The target is a flavin reductase from Acinetobacter, or possibly one domain of it. The binding site comprises a helix and neighbouring loops, and the starting design is an 83-residue helical minibinder.

Target sequence: MSNFQKFKDTMSFSSHGVSLFSIKSQDNHILGTTITSFMSVSTEPNCFLFCLNQKLKVNNHLDVKSLINIHFLNSKQQYIAEIFSNKRDVDAYKDLFILDESNNERLFLKDSIVDIFAQIRSISPIGSHNIYICEVINSDINEYVSYNPLIYYNRKYTSVK

Starting binder: QNFDHFNLAELDGAEDVEAAAEAMLEQIFEEMRALKDEFDRLTENASEQETEELDAYYDGLFAQLAALAFSVVDMLDEAERNQ

This is the structural model for those sequences.
Amino acid sequence: MSNFQKFKDTMSFSSHGVSLFSIKSQDNHILGTTITSFMSVSTEPNCFLFCLNQKLKVNNHLDVKSLINIHFLNSKQQYIAEIFSNKRDVDAYKDLFILDESNNERLFLKDSIVDIFAQIRSISPIGSHNIYICEVINSDINEYVSYNPLIYYNRKYTSVK
Amino acid sequence: QNFDHFNLAELDGAEDVEAAAEAMLEQIFEEMRALKDEFDRLTENASEQETEELDAYYDGLFAQLAALAFSVVDMLDEAERNQ
């Protein structure tokens, strides 16, 4: 087994919450992808990070000060995670989203547990990926959702219960 | 079509629609993962042009699976509301 395969195998035992990353592009399309790389960083300022593969076309829309959204998925949203792991044209599925009336760059995902609206503060390339440090503008818990979180562990989608 | 074996009409006639829909979703997800693995393997050392051609082809297949998945989820949601 190669060192590369050993690394991927060991990383598969790191459990992660599953999120959808999304943006409203300048041409008014919704773009995004499933991520498992969300991590809280700081509370003064309120910051988190996430990572994207550099080959993803969505990176071409992202710079420092870009506005982005993160949506924490519930256990019944595995289909969203599966669909958007391989398909980056989220605009064909725009009915899954609700736009903020006061800011069309802020998106809510129907039935997500949490929606976060944030601004990219820094971008750090490393190997195949970019690390995005973001400052939170708004974060919201959906009052209509009581679902368990969607978790990715050992190459499978699961939940806490 | 590559995915004609996913027969949504059989879900309408199933004895337990929720169980049949959940089973079909899992099979659709397995196909999505297989497509992703095949795409990743074929593009690992491909040229930029070859990767663009493969991306267009696999996007088409994946869009068909995604449409099926949304249809099955709609049927599952309807079955849950009617209980």

Initially, the binder's second helix lays Phe29, Met32, Arg33 and Lys36 along the target's Gln78, Tyr79, Glu82, Ile83 and Asn86. Its third helix brings Phe62, Ala66, Phe70 and Val73 against an overlapping patch that extends to target Tyr93 and Leu96.

Every structure and binding effect here is computed, not measured. Each step modifies the baseline, meaning the best design so far, and its substitutions are kept only if they improve on it.

## Step 1: positions 29, 32 and 33

With Phe29→His/Met32→Arg/Arg33→Lys, the baseline is predicted to remain by far the better binder. No reliable complex emerges, so new contacts cannot be read. The original residues all touch target Glu82, Arg33 through a salt bridge, and making the other two polar may spoil the packing around it.

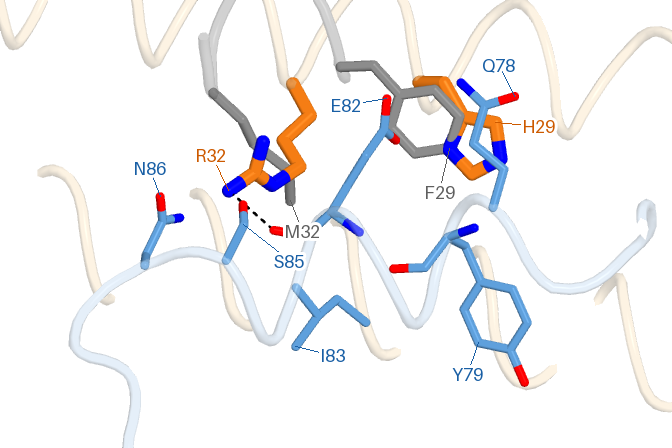
Phe29→His and Met32→Arg near target Gln78, Tyr79, Glu82 and Ile83, with old side chains gray, new ones orange and target residues blue. Throughout, dashed lines are the polar contacts of just the one model drawn; only those that persist from model to model count as bonds in the text.

## Step 2: positions 29, 62 and 66

Once Phe29→Leu/Phe62→Trp/Ala66→Ile is introduced, predicted binding weakens. The placement of the binder is again uncertain. Leucine removes a ring from beside target Tyr79, while the other substitutions add bulk where the binder meets target Asn86, Ile83 and Tyr93. Any of them could disturb the fit.

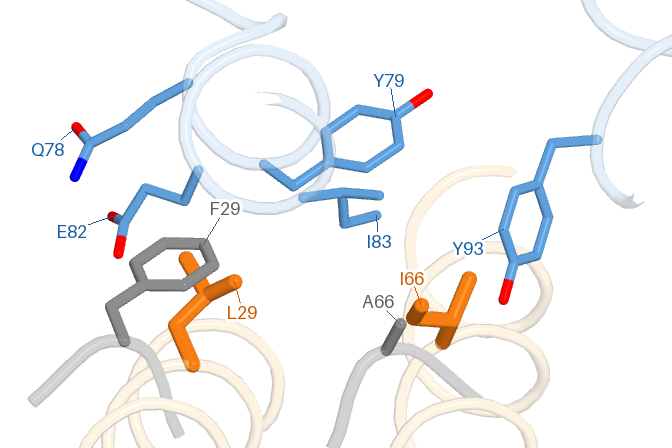
Phe29→Leu and Ala66→Ile beside target Tyr79, Glu82, Ile83 and Tyr93.

## Step 3: positions 62, 67 and 69

Phe62→Tyr/Ala67→Glu/Ala69→Gly probably leaves the binder holding the target less tightly in the model. Yet Tyr62 extends its packing beyond target Asn86 and hydrogen-bonds to the backbone of Glu82 and Ile83. Binder positions 67 and 69 make no lasting contact, so the interface does not explain the loss. Glycine may destabilize the helix.

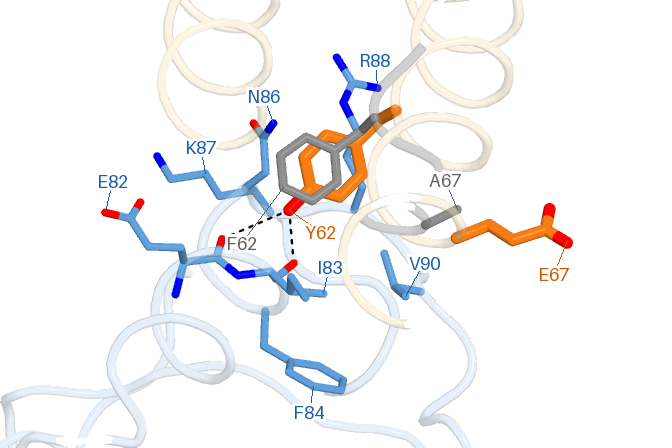
Phe62→Tyr and Ala67→Glu, with target Glu82, Ile83, Asn86, Arg88 and Val90.

## Step 4: positions 36 and 55

With Lys36→Asp/Asp55→Glu, the baseline is predicted to be outperformed. Binder Asp55 only grazes target Arg88, whereas the longer Glu55 forms a salt bridge with target Lys57. Asp36 still rests against target Asn86, although binder Phe62 loses that contact. Both the new bridge and the added negative charge near a basic surface may help. This pair enters the baseline.

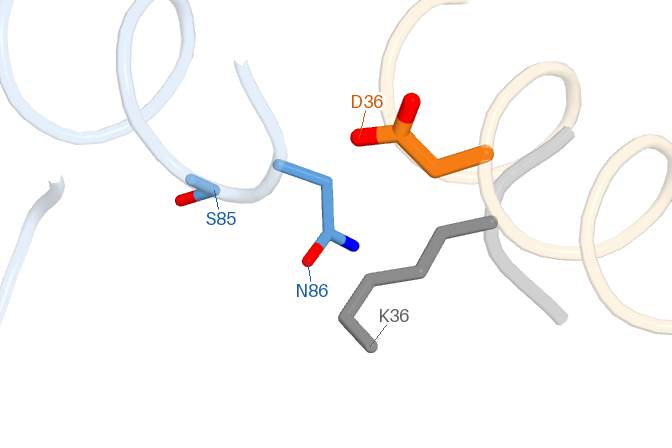
Lys36→Asp beside target Ser85 and Asn86.

## Step 5: positions 59 and 70

Once Asp59→Ser/Phe70→Tyr is made, the design becomes a weaker binder by prediction. Serine gives up the salt bridge from Asp59 to target Arg88. Tyr70 keeps target Tyr79 and Leu96 but loses Ile83 and Tyr93, perhaps because its hydroxyl suits this hydrophobic patch poorly.

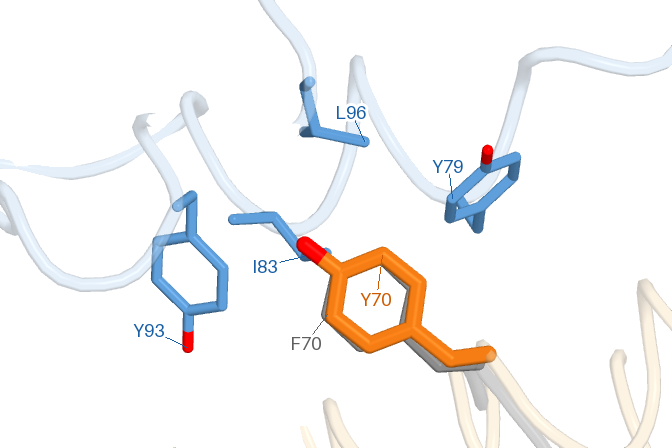
Phe70→Tyr among target Tyr79, Ile83, Tyr93 and Leu96.

## Step 6: positions 32, 33 and 70

Met32→Thr/Arg33→Gln/Phe70→Tyr is expected to leave the binder attached far less tightly. The model finds no dependable arrangement of the two proteins. Neutral glutamine cannot reproduce Arg33's salt bridge with target Glu82, a plausible cost on top of repeating Tyr70.

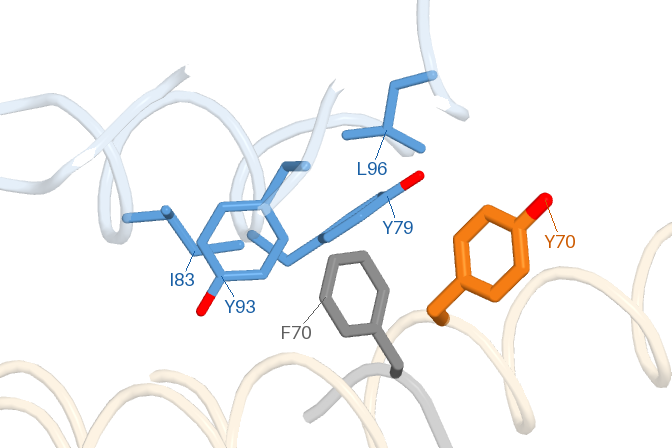
Phe70→Tyr, with target Tyr79, Ile83, Tyr93 and Leu96 drawn.

## Step 7: positions 55 and 80

If Glu55→Lys/Glu80→Met goes ahead, the baseline stays the better predicted binder. Both glutamates form salt bridges, with target Lys57 and Lys76 respectively. Lys55 has no stable partner, and Met80 merely packs against Lys76. These target lysines appear to favor acidic neighbours.

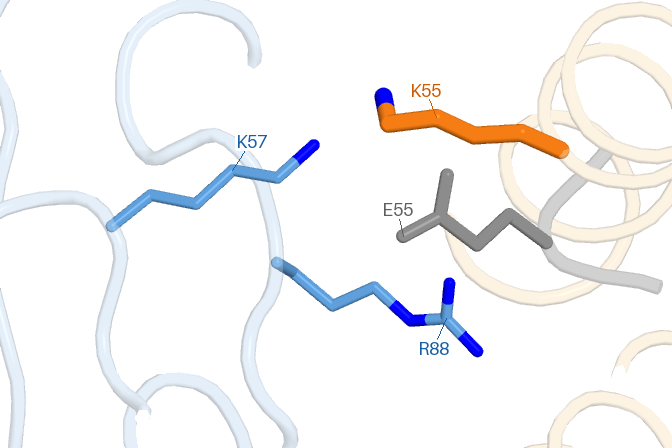
Glu55→Lys near target Lys57 and Arg88.

## Step 8: positions 33, 58 and 59

Once Arg33→Lys/Tyr58→Ala/Asp59→Trp is introduced, computed binding becomes much weaker. No trustworthy complex is obtained. Tyr58 only brushes target Arg88, but Asp59 pairs with its charge, which tryptophan cannot do. Lysine stays positive yet may lack arginine's reach and hydrogen-bonding geometry toward target Glu82.

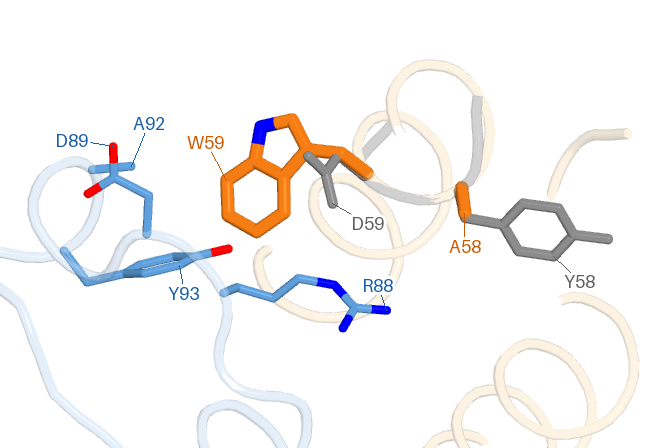
Asp59→Trp and Tyr58→Ala near target Arg88, Asp89, Ala92 and Tyr93.

## Step 9: positions 29 and 73

Phe29→Met/Val73→Tyr leaves the binder with much lower predicted affinity. Met29 loses target Gln78. Tyr73 keeps target Tyr79 and hydrogen-bonds to target Asp111, but the binder shifts, bringing its Asp77 near that same acid. The bridge from Glu55 to target Lys57 and the packing of Phe70 on Tyr79 disappear. One new hydrogen bond seems poor compensation.

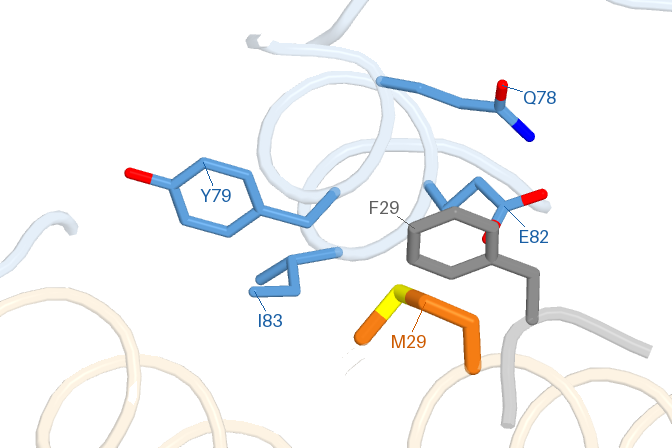
Phe29→Met beside target Gln78, Tyr79, Glu82 and Ile83.

## Step 10: positions 29, 32 and 70

With Phe29→Tyr/Met32→Leu/Phe70→Ile, the baseline is expected to be surpassed. Tyr29 preserves the ring's packing on target Gln78, Tyr79 and Glu82 and adds a hydrogen bond to the Tyr79 backbone. Leu32, like the methionine, makes only light contact. Ile70 gives up target Leu96 but holds Tyr79, Ile83 and Tyr93. The hydrogen bond is a plausible contributor, though untested alone, and all three substitutions carry forward.

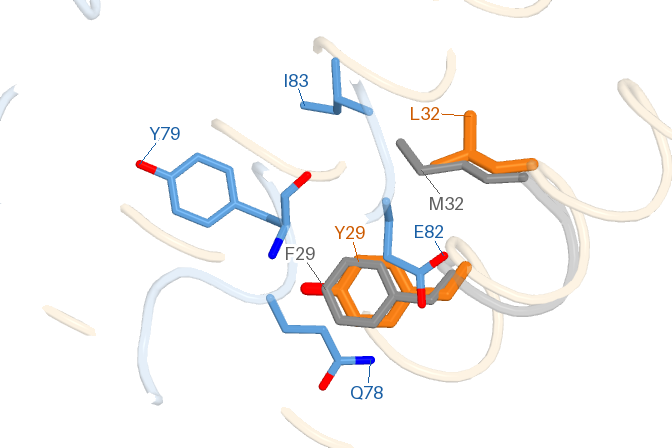
Phe29→Tyr and Met32→Leu against target Gln78, Tyr79, Glu82 and Ile83.

## Step 11: positions 66 and 80

Once Ala66→Met/Glu80→Arg is made, the modelled interaction becomes far weaker. Met66 reaches target Tyr79 as well as Ile83 and Tyr93, but binder Ile70 loses Ile83, suggesting crowding. Arg80 replaces a salt bridge with a like charge beside target Lys76, which now pairs with binder Asp77.

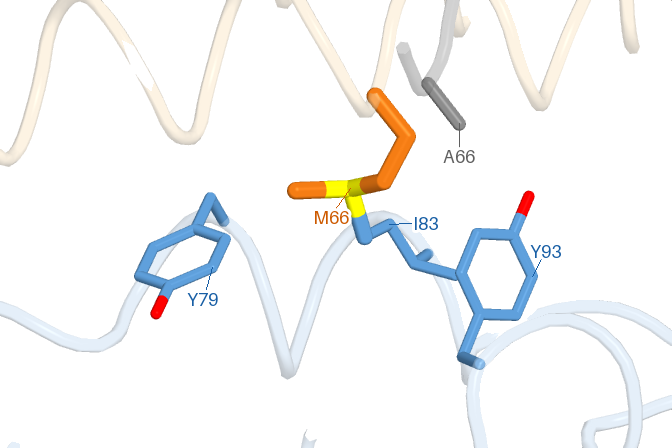
Ala66→Met among target Tyr79, Ile83 and Tyr93.

## Step 12: positions 66 and 80 again

Ala66→Val/Glu80→Ala is predicted to loosen binding greatly. Val66 touches the same target residues as alanine, yet Ile70 again loses target Ile83. Ala80 cannot bridge to target Lys76, and Glu55 separates from target Lys57. Even modest growth at binder position 66 may be too much, although the lost charge confounds that reading.

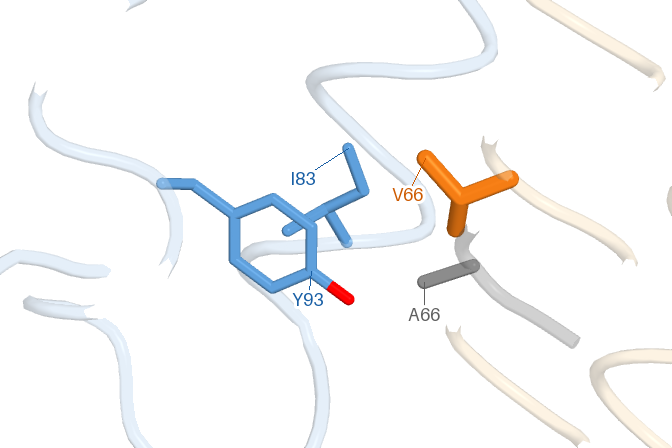
Ala66→Val next to target Ile83 and Tyr93.

## Step 13: positions 5, 62 and 63

With His5→Gln/Phe62→His/Ala63→Asp, the baseline is predicted to be beaten. His62 still packs on target Ile83, adds a hydrogen bond to its backbone, and trades Arg88 for Lys87. Ala63 only skims target Tyr93, whereas Asp63 hydrogen-bonds to it and forms a salt bridge with Lys87. Binder Asp59 also engages Lys87, while Asp36 loses a bridge to Arg88. Position 5 makes no steady contact. The polar network plausibly explains the gain, and all three substitutions are kept.

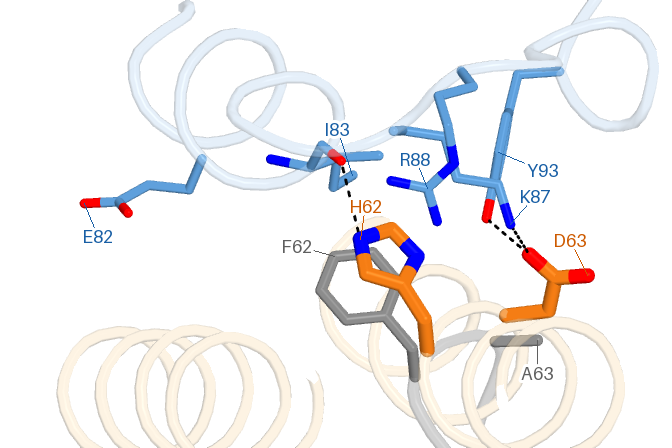
Phe62→His and Ala63→Asp near target Ile83, Lys87, Arg88 and Tyr93.

## Step 14: positions 26, 55 and 63

Once Glu26→Met/Glu55→Ile/Asp63→Asn is introduced, expected affinity falls. Position 26 stays at the fringe of target Gln78. Ile55 packs on target Arg88 instead of bridging to Lys57. Asn63 retains the hydrogen bond to target Tyr93 but loses the Lys87 bridge, suggesting that packing and hydrogen bonding do not replace these charges.

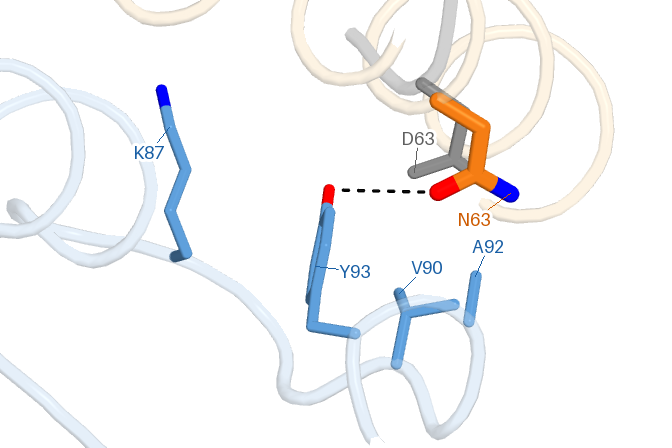
Asp63→Asn beside target Lys87 and Tyr93.

## Step 15: positions 12, 28 and 52

Asp12→Ala/Ile28→Leu/Glu52→Ala probably leaves the binder holding on about as tightly in the model, so the baseline stands. None of these positions steadily touches the target. Binder Asp59, His62 and Asp63 nevertheless all lose target Lys87, which cautions against treating those contacts as essential.

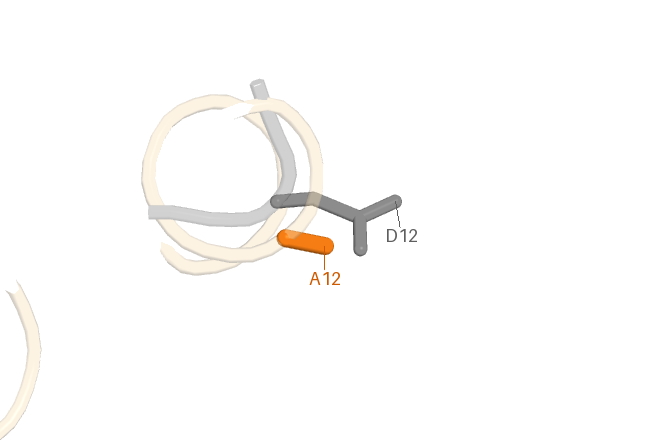
Asp12→Ala, with no target residue close enough to draw.

## Step 16: positions 56 and 69

If Ala56→Lys/Ala69→Met goes ahead, the baseline remains the stronger predicted binder. Met69 gains packing on target Tyr79 and Ile83, Lys56 finds no partner, and binder Asp59 and His62 lose target Lys87. Since step 15 tolerates similar losses, the contacts leave this result unexplained. Crowding or extra positive charge may contribute.

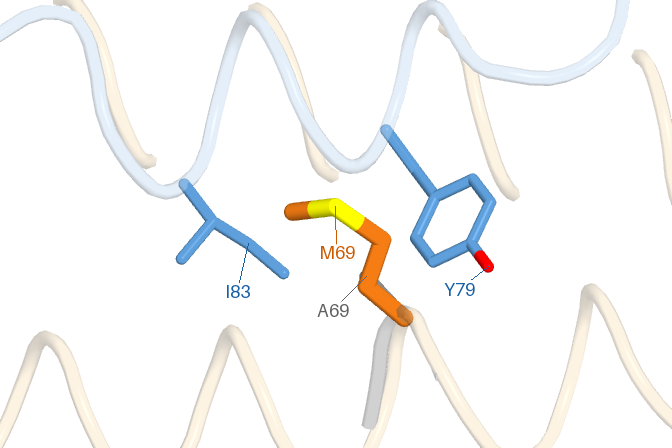
Ala69→Met beside target Tyr79 and Ile83.

## Step 17: positions 36, 63 and 66

Once Asp36→Thr/Asp63→Met/Ala66→Met is made, computed binding becomes much weaker. Thr36 gains a hydrogen bond to target Asn86, but Met63 forfeits the polar links to target Lys87 and Tyr93, and the larger Met66 gains no new partner. Binder Leu32, Glu55 and Asp59 also lose target Glu82, Lys57 and Lys87 respectively, suggesting a widely disturbed fit.

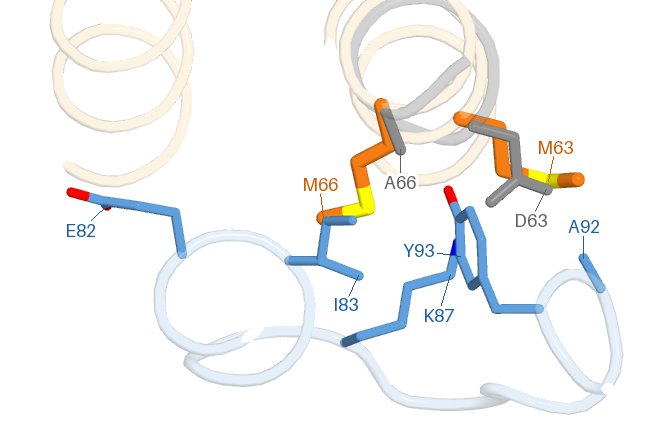
Ala66→Met and Asp63→Met near target Ile83, Lys87, Ala92 and Tyr93.

## Step 18: positions 26, 29 and 63

Glu26→Leu/Tyr29→His/Asp63→Ala is expected to leave the binder far more loosely bound. Leu26 loses a faint contact with target Gln78. His29 keeps the ring's packing but exchanges the bond to the target's Tyr79 backbone for one to Gln78. Ala63 gives up both target Lys87 and the hydrogen bond to Tyr93. Either of the latter changes could be costly.

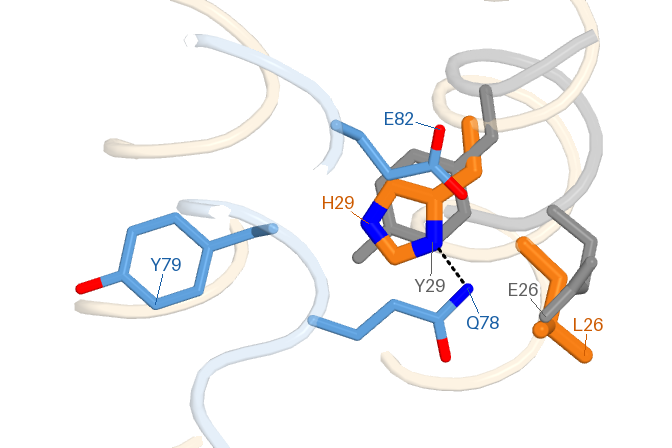
Tyr29→His and Glu26→Leu beside target Gln78, Tyr79 and Glu82.

## The resulting design

The best design combines steps 4, 10 and 13. It has a confidently modelled interface and is predicted to bind far better than the starting design.

Final binder: QNFDQFNLAELDGAEDVEAAAEAMLEQIYEELRALDDEFDRLTENASEQETEELEAYYDGLHDQLAALAISVVDMLDEAERNQ

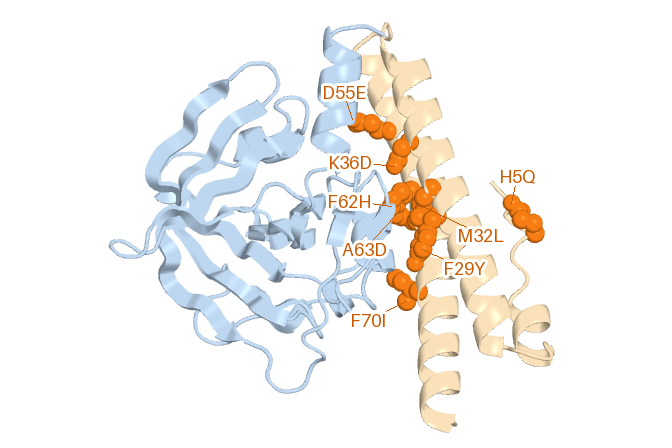
The final complex, with the target pale blue, the binder pale orange and side chains that differ from the start as orange spheres.

## What this target wants

Because the substitutions come in groups, preferences at single positions are inferences. The predictions favor a compact hydrophobic centre on target Tyr79, Ile83 and Tyr93, supplied by binder Ala66, Ile70 and Val73. Beside it, they favor Tyr29 for packing and a hydrogen bond to the target backbone, with Leu32 and Arg33 against target Glu82.

Around that centre, they favor acids facing the target's basic residues: Glu55 for Lys57, Asp59 for Lys87 and Arg88, Asp63 for Lys87, and Glu80 for Lys76. Binder His62 and Asp63 add hydrogen bonds to the target's Ile83 backbone and Tyr93.

The predictions argue against enlarging binder positions 66, 69 or 73, placing tyrosine at 70, replacing Arg33, or neutralizing or reversing those acids. A new contact alone is no guarantee of better predicted binding, especially when it disturbs the existing fit.